Mutational analysis of a minibinder against phosphoribosyl-AMP cyclohydrolase

The target was a bacterial phosphoribosyl-AMP cyclohydrolase, with the sequence: MDEAVLQGVKFGADGLVCAVAQDWQSGRVLMVAWMNAEALAQTAATGYAHYYSRSRQKQWMKGESSGHTQKVHELRLDCDGDAVVMRIEQNGGIACHTGRESCFYKVWRDGVWQTADAVIKDEAEIYGGADRR

The starting minibinder had the sequence: SRLFLIRIFDRYVMRMLKVKAEYGFKNSEALYATMAEMRKLVNKAAETGDVEGFKKEAKAVHDDYIEKVKRSR

This is the structural model for those sequences.
Amino acid sequence: MDEAVLQGVKFGADGLVCAVAQDWQSGRVLMVAWMNAEALAQTAATGYAHYYSRSRQKQWMKGESSGHTQKVHELRLDCDGDAVVMRIEQNGGIACHTGRESCFYKVWRDGVWQTADAVIKDEAEIYGGADRR
Amino acid sequence: SRLFLIRIFDRYVMRMLKVKAEYGFKNSEALYATMAEMRKLVNKAAETGDVEGFKKEAKAVHDDYIEKVKRSR
């Protein structure tokens, strides 16, 4: 059943495909991460974003422990099949572990990478002493 | 409407996550399977229009999961 979502997907040599998460309303790119086949299948089956952690060698649902889930409103496959893009509703409005809306908070300006976005929630508020994934 | 069904599904998901965390339940696969089953119920109800049937079935699936989590302690 969930294997239908894998049709046309070109996983890399490491078994992973690039996954881009955009805010479902603003279109802002919130994060870029990786999915193995199981993470992609679970994303399609549950309607909530699942990713693969290279450091933990495990797929998981984003926000499973913290409650900062990513409800998937739309899932699209790149024409070459080697990337997916999701329009997601970020529970709590904080996609980045740094407490910012987006992981893309540094801007190239005046010859340096500068922090351009504020911390909205500190790490303790996001995780409450739980899973930091 | 489909939106209404999805809102109910999302509320069940949030509760299942909360109870899983509260009880220290480690079995993520059980959570994902339950969510997938409920999502199928959403799709079925969206096609048939049977909102009351969805409410009954989704509650049963949710309650079975909650019982599994509570018994794990």
């Amino acid at each position: 059943m969930d294997e239908a979502v894998l049709q046309g997907v070109k996983f890399g040599a490491d078994g992973l495909v690039c996954a881009v998460a955009q805010d479902w309303q603003s279109g802002r790119v919130l994060m870029v991460a990786w999915m193995n086949a199981e993470a992609l299948a679970q994303t399609a089956a549950t309607g909530y974003a699942h990713y693969y952690s290279r450091s933990r060698q495990k797929q998981w649902m984003k926000g499973e422990s913290s409650g900062h889930t990513q409800k998937v409103h739309e899932l699209r496959l790149d024409c070459d099949g080697d990337a997916v893009v999701m329009r997601i509703e970020q529970n709590g409005g904080i996609a980045c572990h740094t407490g910012r809306e987006s992981c893309f908070y540094k801007v190239w300006r005046d010859g340096v990478w500068q922090t351009a976005d504020a911390v909205i929630k500190d790490e303790a508020e996001i995780y409450g002493g739980a899973d930091r994934r | 409407s489909r939106l209404f069904l999805i809102r109910i599904f999302d509320r069940y998901v949030m509760r299942m996550l909360k109870v899983k965390a509260e009880y220290g339940f480690k079995n993520s696969e059980a959570l994902y399977a339950t969510m997938a089953e409920m999502r199928k119920l959403v799709n079925k109800a969206a096609e048939t229009g049977d909102v009351e049937g969805f409410k009954k079935e989704a509650k049963a699936v949710h309650d079975d999961y909650i019982e599994k989590v509570k018994r794990s302690r």

All structures and mutational effects described here were obtained by computation, and none was measured experimentally.

The first variant carried Y32->V. In the binder's second helix, Y32 lay against target Q42, H50, M61 and E64, and hydrogen-bonded to E64 and the M61 backbone. With this mutation, the binder was expected to bind less tightly. Valine reached only Q42, probably because it lacks both the ring to span this surface and the hydroxyl to bond with it.

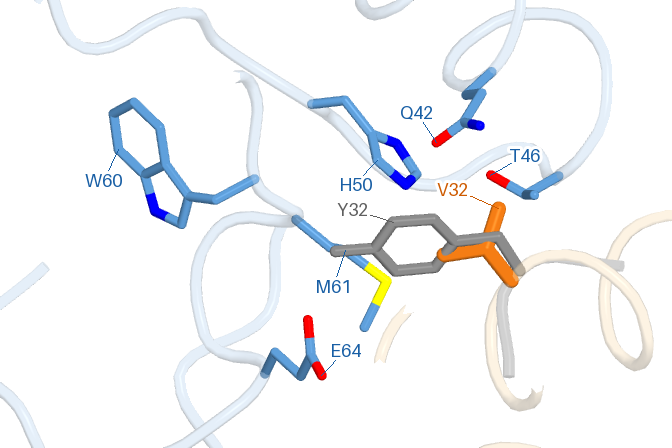
Y32->V near target Q42, H50, M61 and E64, with the old side chain in gray, the new one in orange and target residues in blue. These views use one predicted model apiece and draw its polar contacts as dashes; the discussion ignores those that don't recur across predictions.

F9->V and V13->F together altered first-helix residues that both rested on target Y48. The predicted interaction suffered greatly. V9 made no stable contact, while F13 touched target Y48, M61 and T69, and binder M14 lost its hold on Y48 and T69. The new ring may have crowded M14 aside, although the two mutations were not separated.

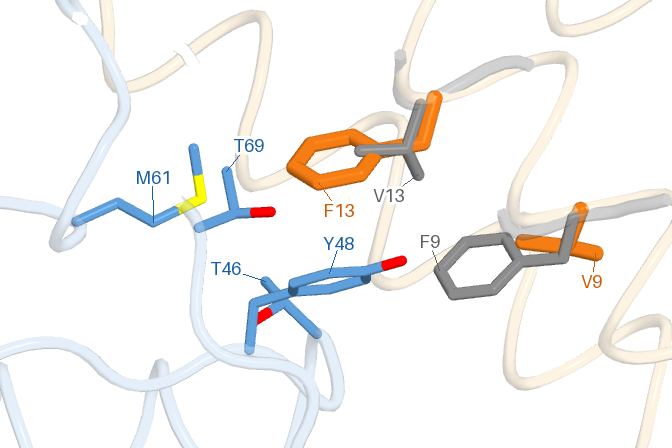
F9->V and V13->F with target T46, Y48, M61 and T69.

The M35->H, A36->G variant was built from the parent sequence, in which M35 contacted target T46, Y48 and M61, and A36 touched target A45. It was modelled as by far the weaker binder and could not be placed reliably on the target. A polar ring may suit this hydrophobic contact poorly, and glycine tends to destabilize helices, so either could have contributed.

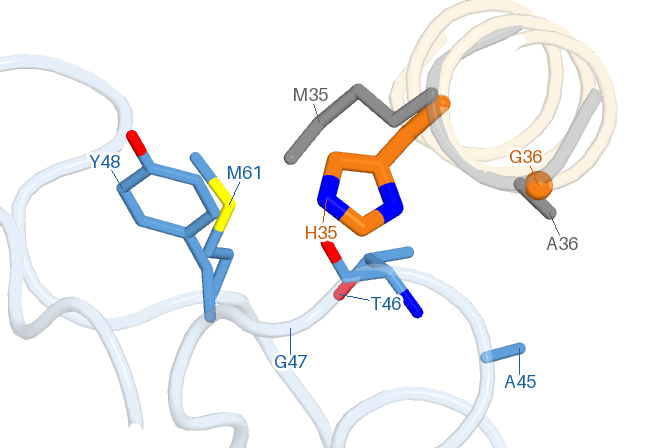
M35->H and A36->G overlaid on the parent pose, near target A45, T46, Y48 and M61.

K20->L replaced a first-helix lysine that formed a salt bridge with target E64. The mutation was predicted to weaken binding severely. Leucine found no lasting partner, and although binder F25 gained contact with E64, binder M14, L31 and R39 all lost packing. The charge pair probably helped to position the wider interface.

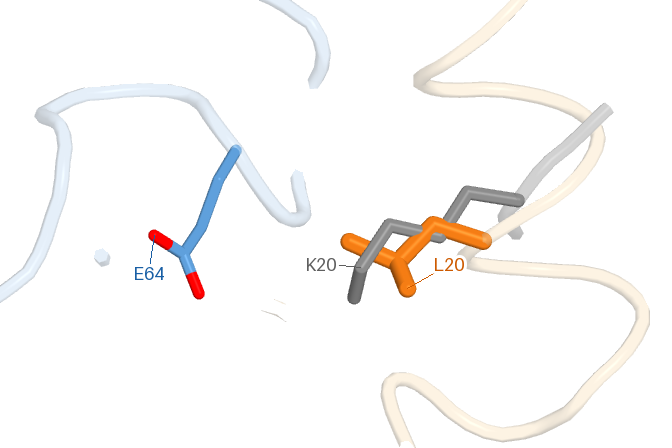
K20->L beside target E64.

L17->I changed the branching of a first-helix side chain that lay against target M61 and E64. Relative to the parent sequence, the computed outcome was essentially flat, and leucine was retained. Isoleucine touched only M61, which suggested that this hydrophobic contact was the more important part of the position's role.

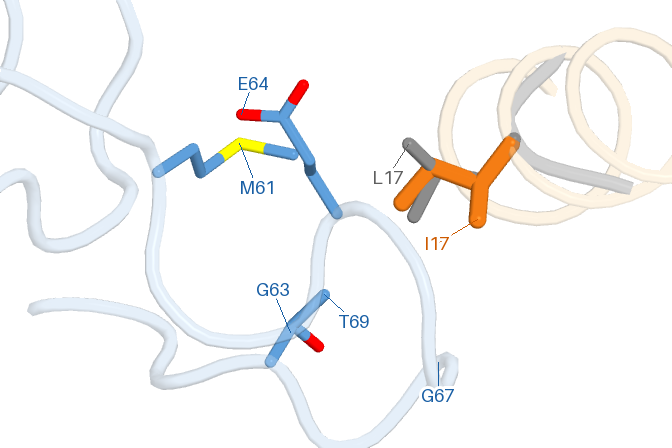
L17->I with target M61, E64 and T69.

D10->I was combined with L17->P. Binder D10 had a hydrogen bond to target Y48 and a salt bridge to target K71, while L17 covered target M61 and E64. The predicted effect was strongly unfavorable, and no dependable binding mode emerged. Proline plausibly disrupted the first helix, though the loss of the aspartate may also have mattered.

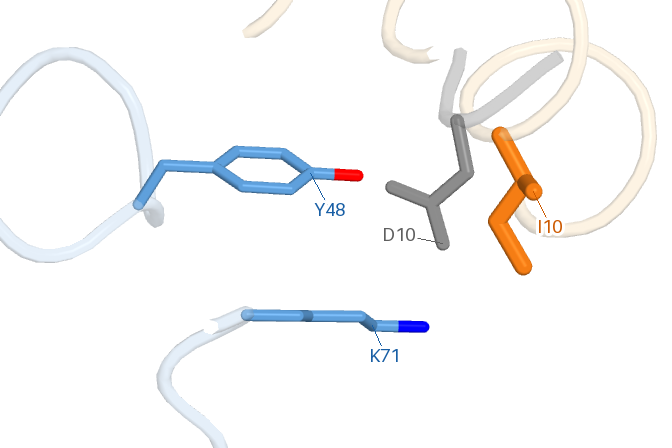
D10->I superimposed on the parent pose, beside target Y48 and K71.

L17->K placed a charge where the leucine had met target M61 and E64. With this mutation, the binder was expected to bind far less tightly. Its position on the target became uncertain. Since isoleucine had been tolerated, the site appeared to need a nonpolar side chain against M61, despite the glutamate nearby.

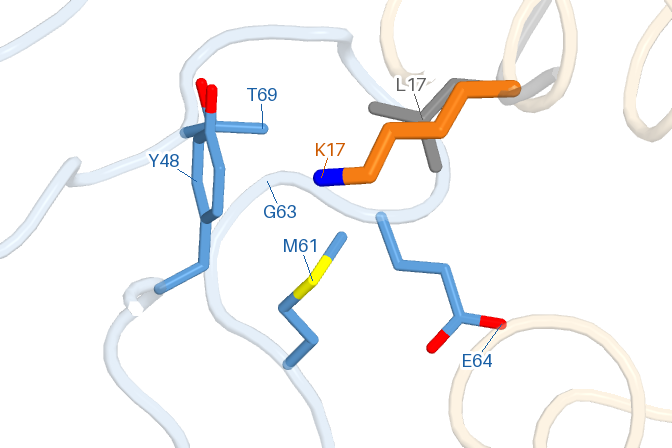
L17->K laid onto the parent pose, near target Y48, M61, E64 and T69.

R39->Q shortened a second-helix residue that leaned on target T46 and G47. The modelled interaction benefited, and this variant became the parent sequence. Q39 lay against target A45 and T46, while binder D10 came close to the similarly charged target E89. A smaller, neutral side chain may have fitted the end of the target helix more easily in this background.

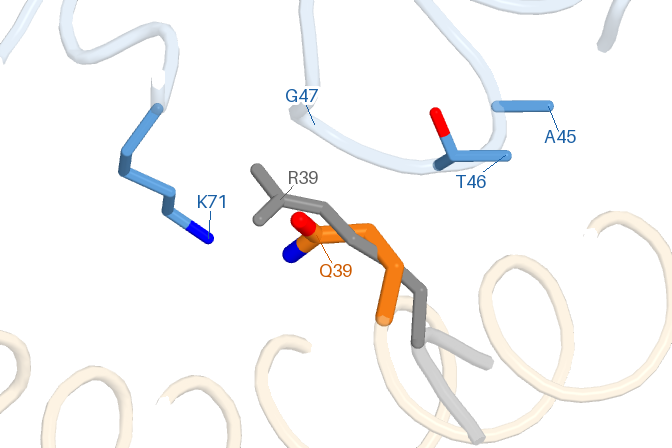
R39->Q with target A45, T46, G47 and K71.

The Y32->Q variant was built from the new parent sequence, removing the ring that spanned target Q42, H50, M61 and E64. It was predicted to be the weaker binder. Like valine, glutamine contacted only Q42, so hydrogen-bonding capacity seemed insufficient without the reach and shape of tyrosine.

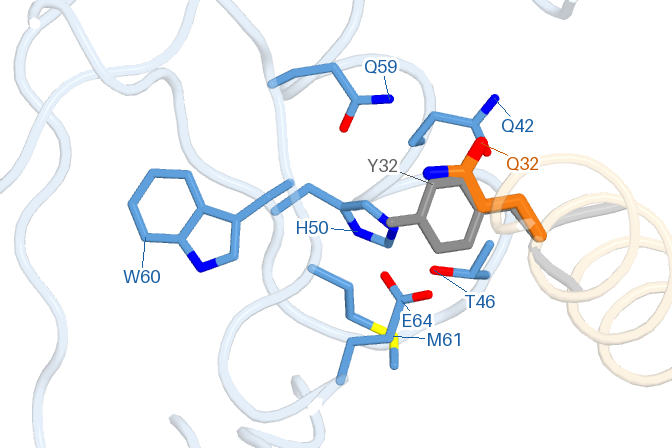
Y32->Q among target Q42, H50, M61 and E64.

M35->S truncated the side chain that sat against target T46, Y48 and M61. The mutation sharply weakened computed binding, and the complex could not be modelled with confidence. Small, polar serine presumably left unfilled the space that methionine had occupied.

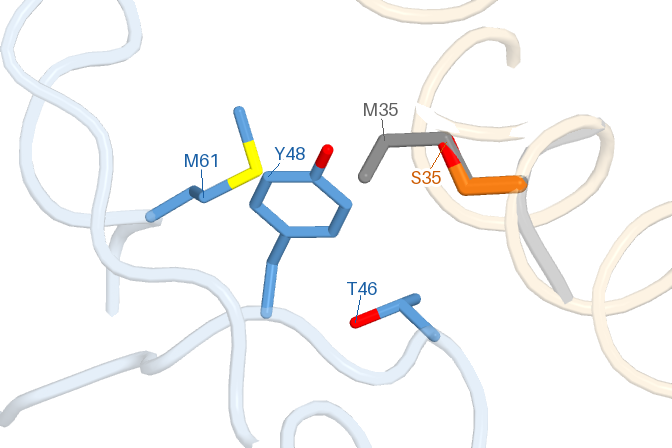
M35->S overlaid on the parent pose, with target T46, Y48 and M61.

F9->Q and A36->R changed one residue in each contacting helix, where F9 had touched target Y48 and A36 target A45. The computed outcome was positive, and both mutations joined Q39 in the parent sequence. Q9 stayed against Y48 and hydrogen-bonded to target K71, which lost its salt bridge to binder D10. R36 extended over target M1, A45 and T46 and hydrogen-bonded to target Q42. Binder L3 and I6 also reached target W24 and H73, respectively. The new hydrogen bonds and broader footprint probably helped, but neither mutation could be credited alone.

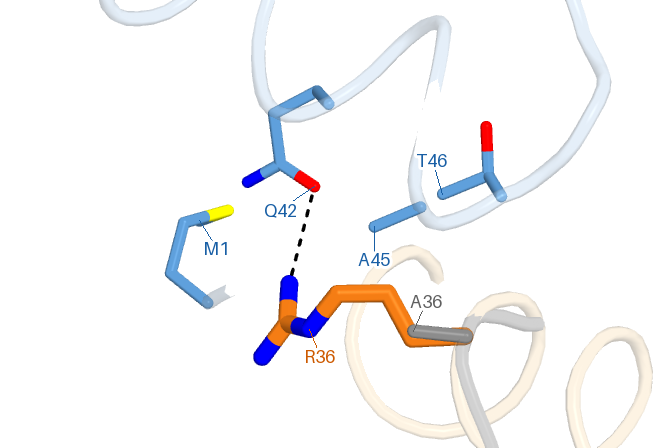
A36->R with target M1, Q42, A45 and T46.

L3->Y enlarged the residue near the binder's amino terminus that touched target W24. The predicted effect was neutral, and the mutation was not kept. Tyrosine maintained that contact and added target H73, so extra packing at this edge apparently counted for little.

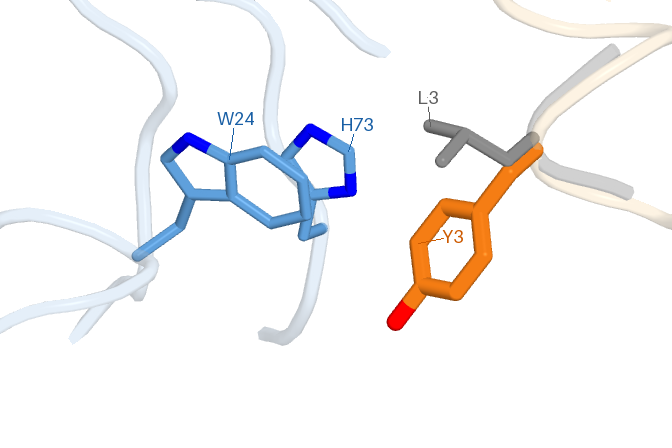
L3->Y beside target W24 and H73.

Y32->T substituted a short hydroxyl-bearing residue for the tyrosine bonded to target E64 and the M61 backbone. The binder was expected to bind less tightly. Threonine only grazed target Q42, T46 and H50, and binder R36 lost contact with T46. As with valine and glutamine, the likely cause was a failure to cover the surface beneath the ring.

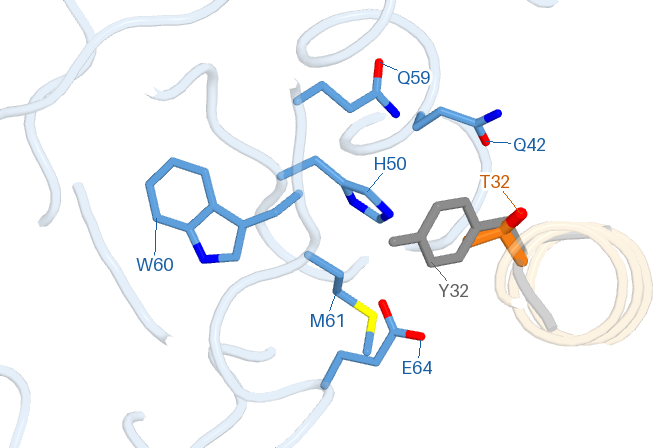
Y32->T among target Q42, H50, M61 and E64.

L3->R and R36->K altered the leucine on target W24 and the arginine that engaged target M1, Q42, A45 and T46. The modelled interaction suffered. R3 still touched W24, and K36 preserved the arginine's contacts except that with M1. A charged residue may have been a poorer partner for tryptophan, but the effects were not isolated.

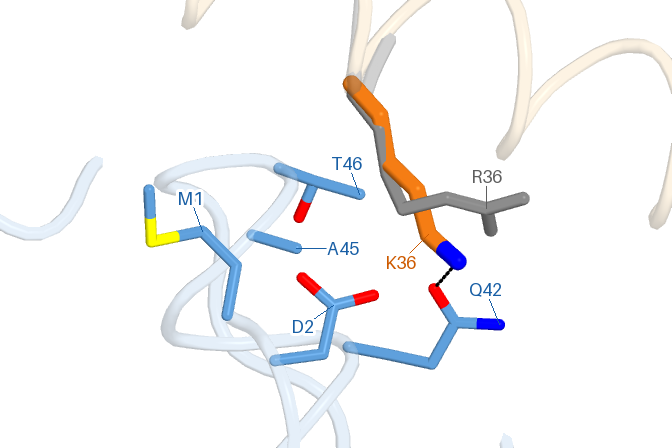
R36->K with target M1, Q42, A45 and T46.

The M14->N, R36->A variant removed the methionine on target T69 together with the arginine bonded to target Q42. It was predicted to be neither stronger nor weaker than the parent sequence, which was retained. N14 merely brushed target T69 and N91, and A36 touched only target A45. These diminished contacts did not explain the result, which suggested that neither long side chain was essential.

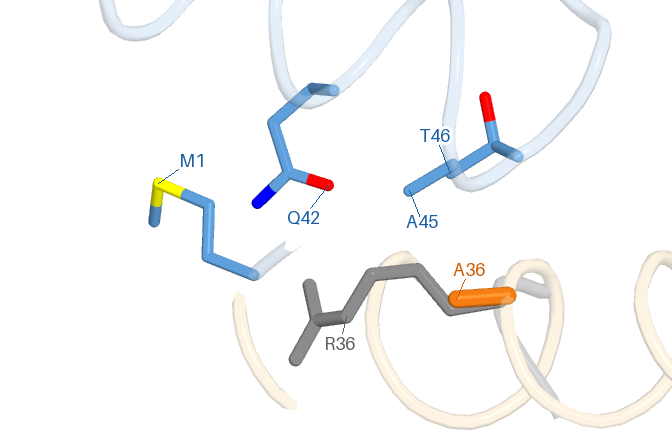
R36->A with target M1, Q42, A45 and T46.

Q39->R restored the starting residue where glutamine now touched target A45 and T46 and hydrogen-bonded to target K71. The reversion left predicted binding about the same and was not adopted. Arginine kept the A45 and T46 contacts, while binder Q9 switched its hydrogen bond from K71 to the T46 backbone and binder I6 lost its packing. The earlier advantage of glutamine therefore seemed to depend on the surrounding sequence.

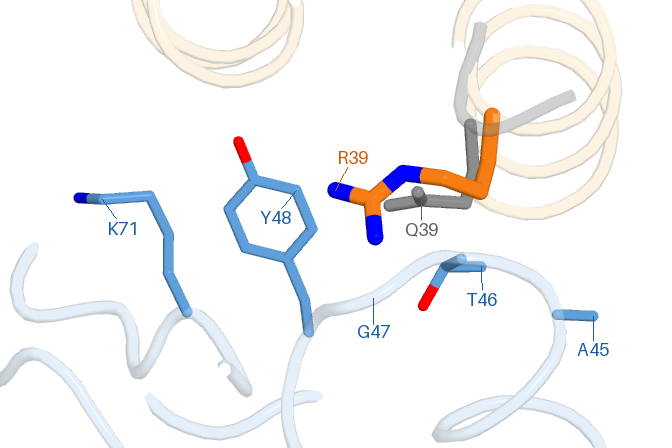
Q39->R near target A45, T46 and K71.

Q9->M was paired with M35->F. Q9 had engaged target Y48 and K71, and M35 target T46, Y48 and M61. Against the parent sequence, the computed outcome was strongly negative. M9 touched Y48 without bonding to K71, and F35 kept T46 and M61 but lost Y48. A rigid ring may have fitted worse than flexible methionine, although the missing hydrogen bond could also have contributed.

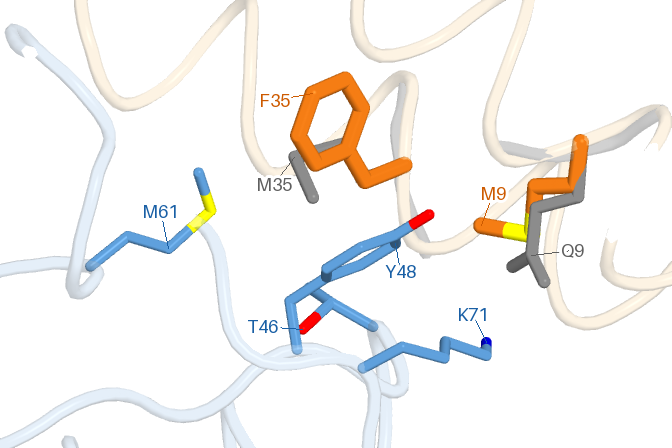
Q9->M and M35->F with target T46, Y48, M61 and K71.

K26->D, at a binder loop position without stable target contact, was combined with Q39->R, where glutamine met target A45, T46 and K71. The predicted effect was neutral, and the parent sequence stood. D26 likewise found no steady partner, and R39 lay against A45 and T46. Binder D10 regained its salt bridge to K71, perhaps offsetting contacts lost by binder I6 and Q9.

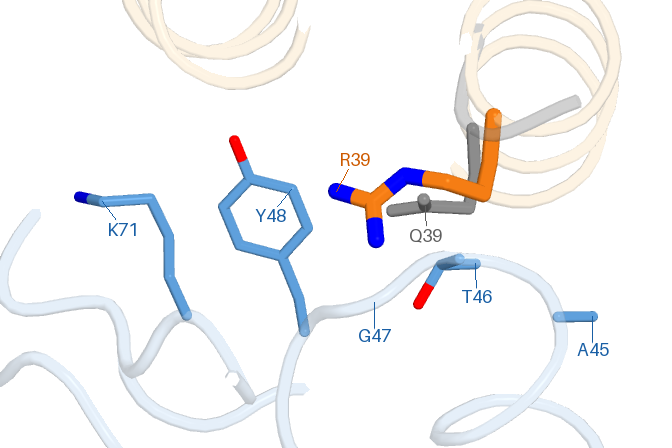
Q39->R, in the variant also carrying K26->D, near target A45, T46 and K71.

The best design overall carried F9->Q, A36->R and R39->Q and was predicted to bind far better than the starting minibinder, with a confidently modelled interface. Its sequence was: SRLFLIRIQDRYVMRMLKVKAEYGFKNSEALYATMREMQKLVNKAAETGDVEGFKKEAKAVHDDYIEKVKRSR

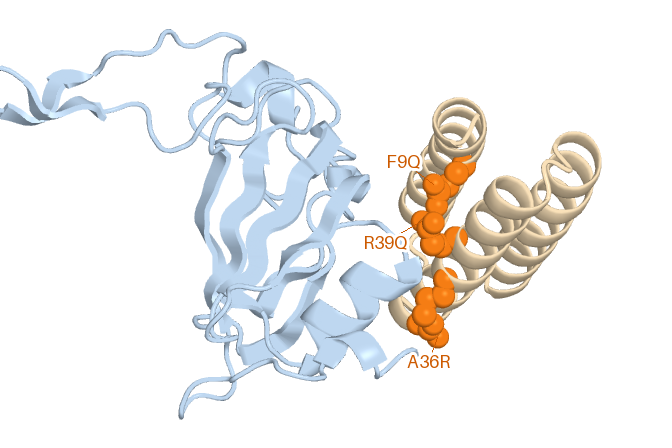
The final complex, with the target in pale blue, the binder in pale orange and the side chains that differ from the start as orange spheres.

Taken together, the predictions favored a binder with a nonpolar center over target T46, Y48 and M61, supplied by methionine at binder position 35 and leucine or isoleucine at 17. Beside it, they favored lysine at 20 to pair with target E64, and tyrosine at 32 to cover target Q42 and H50 while bonding to E64 and the M61 backbone. Glutamine at 9 with arginine at 36 was preferred as a combination, offering hydrogen bonds to target K71 and Q42. Binder positions 3, 14, 26, 36 and 39 each tolerated some substitution, and glutamine at 39 was advantageous only in the starting background. The predictions disfavored charge at 17, loss of the lysine at 20, smaller residues at 32 and a small polar residue at 35. On the less direct evidence of paired mutations, they also argued against proline or glycine in the contacting helices and rings at 13 or 35.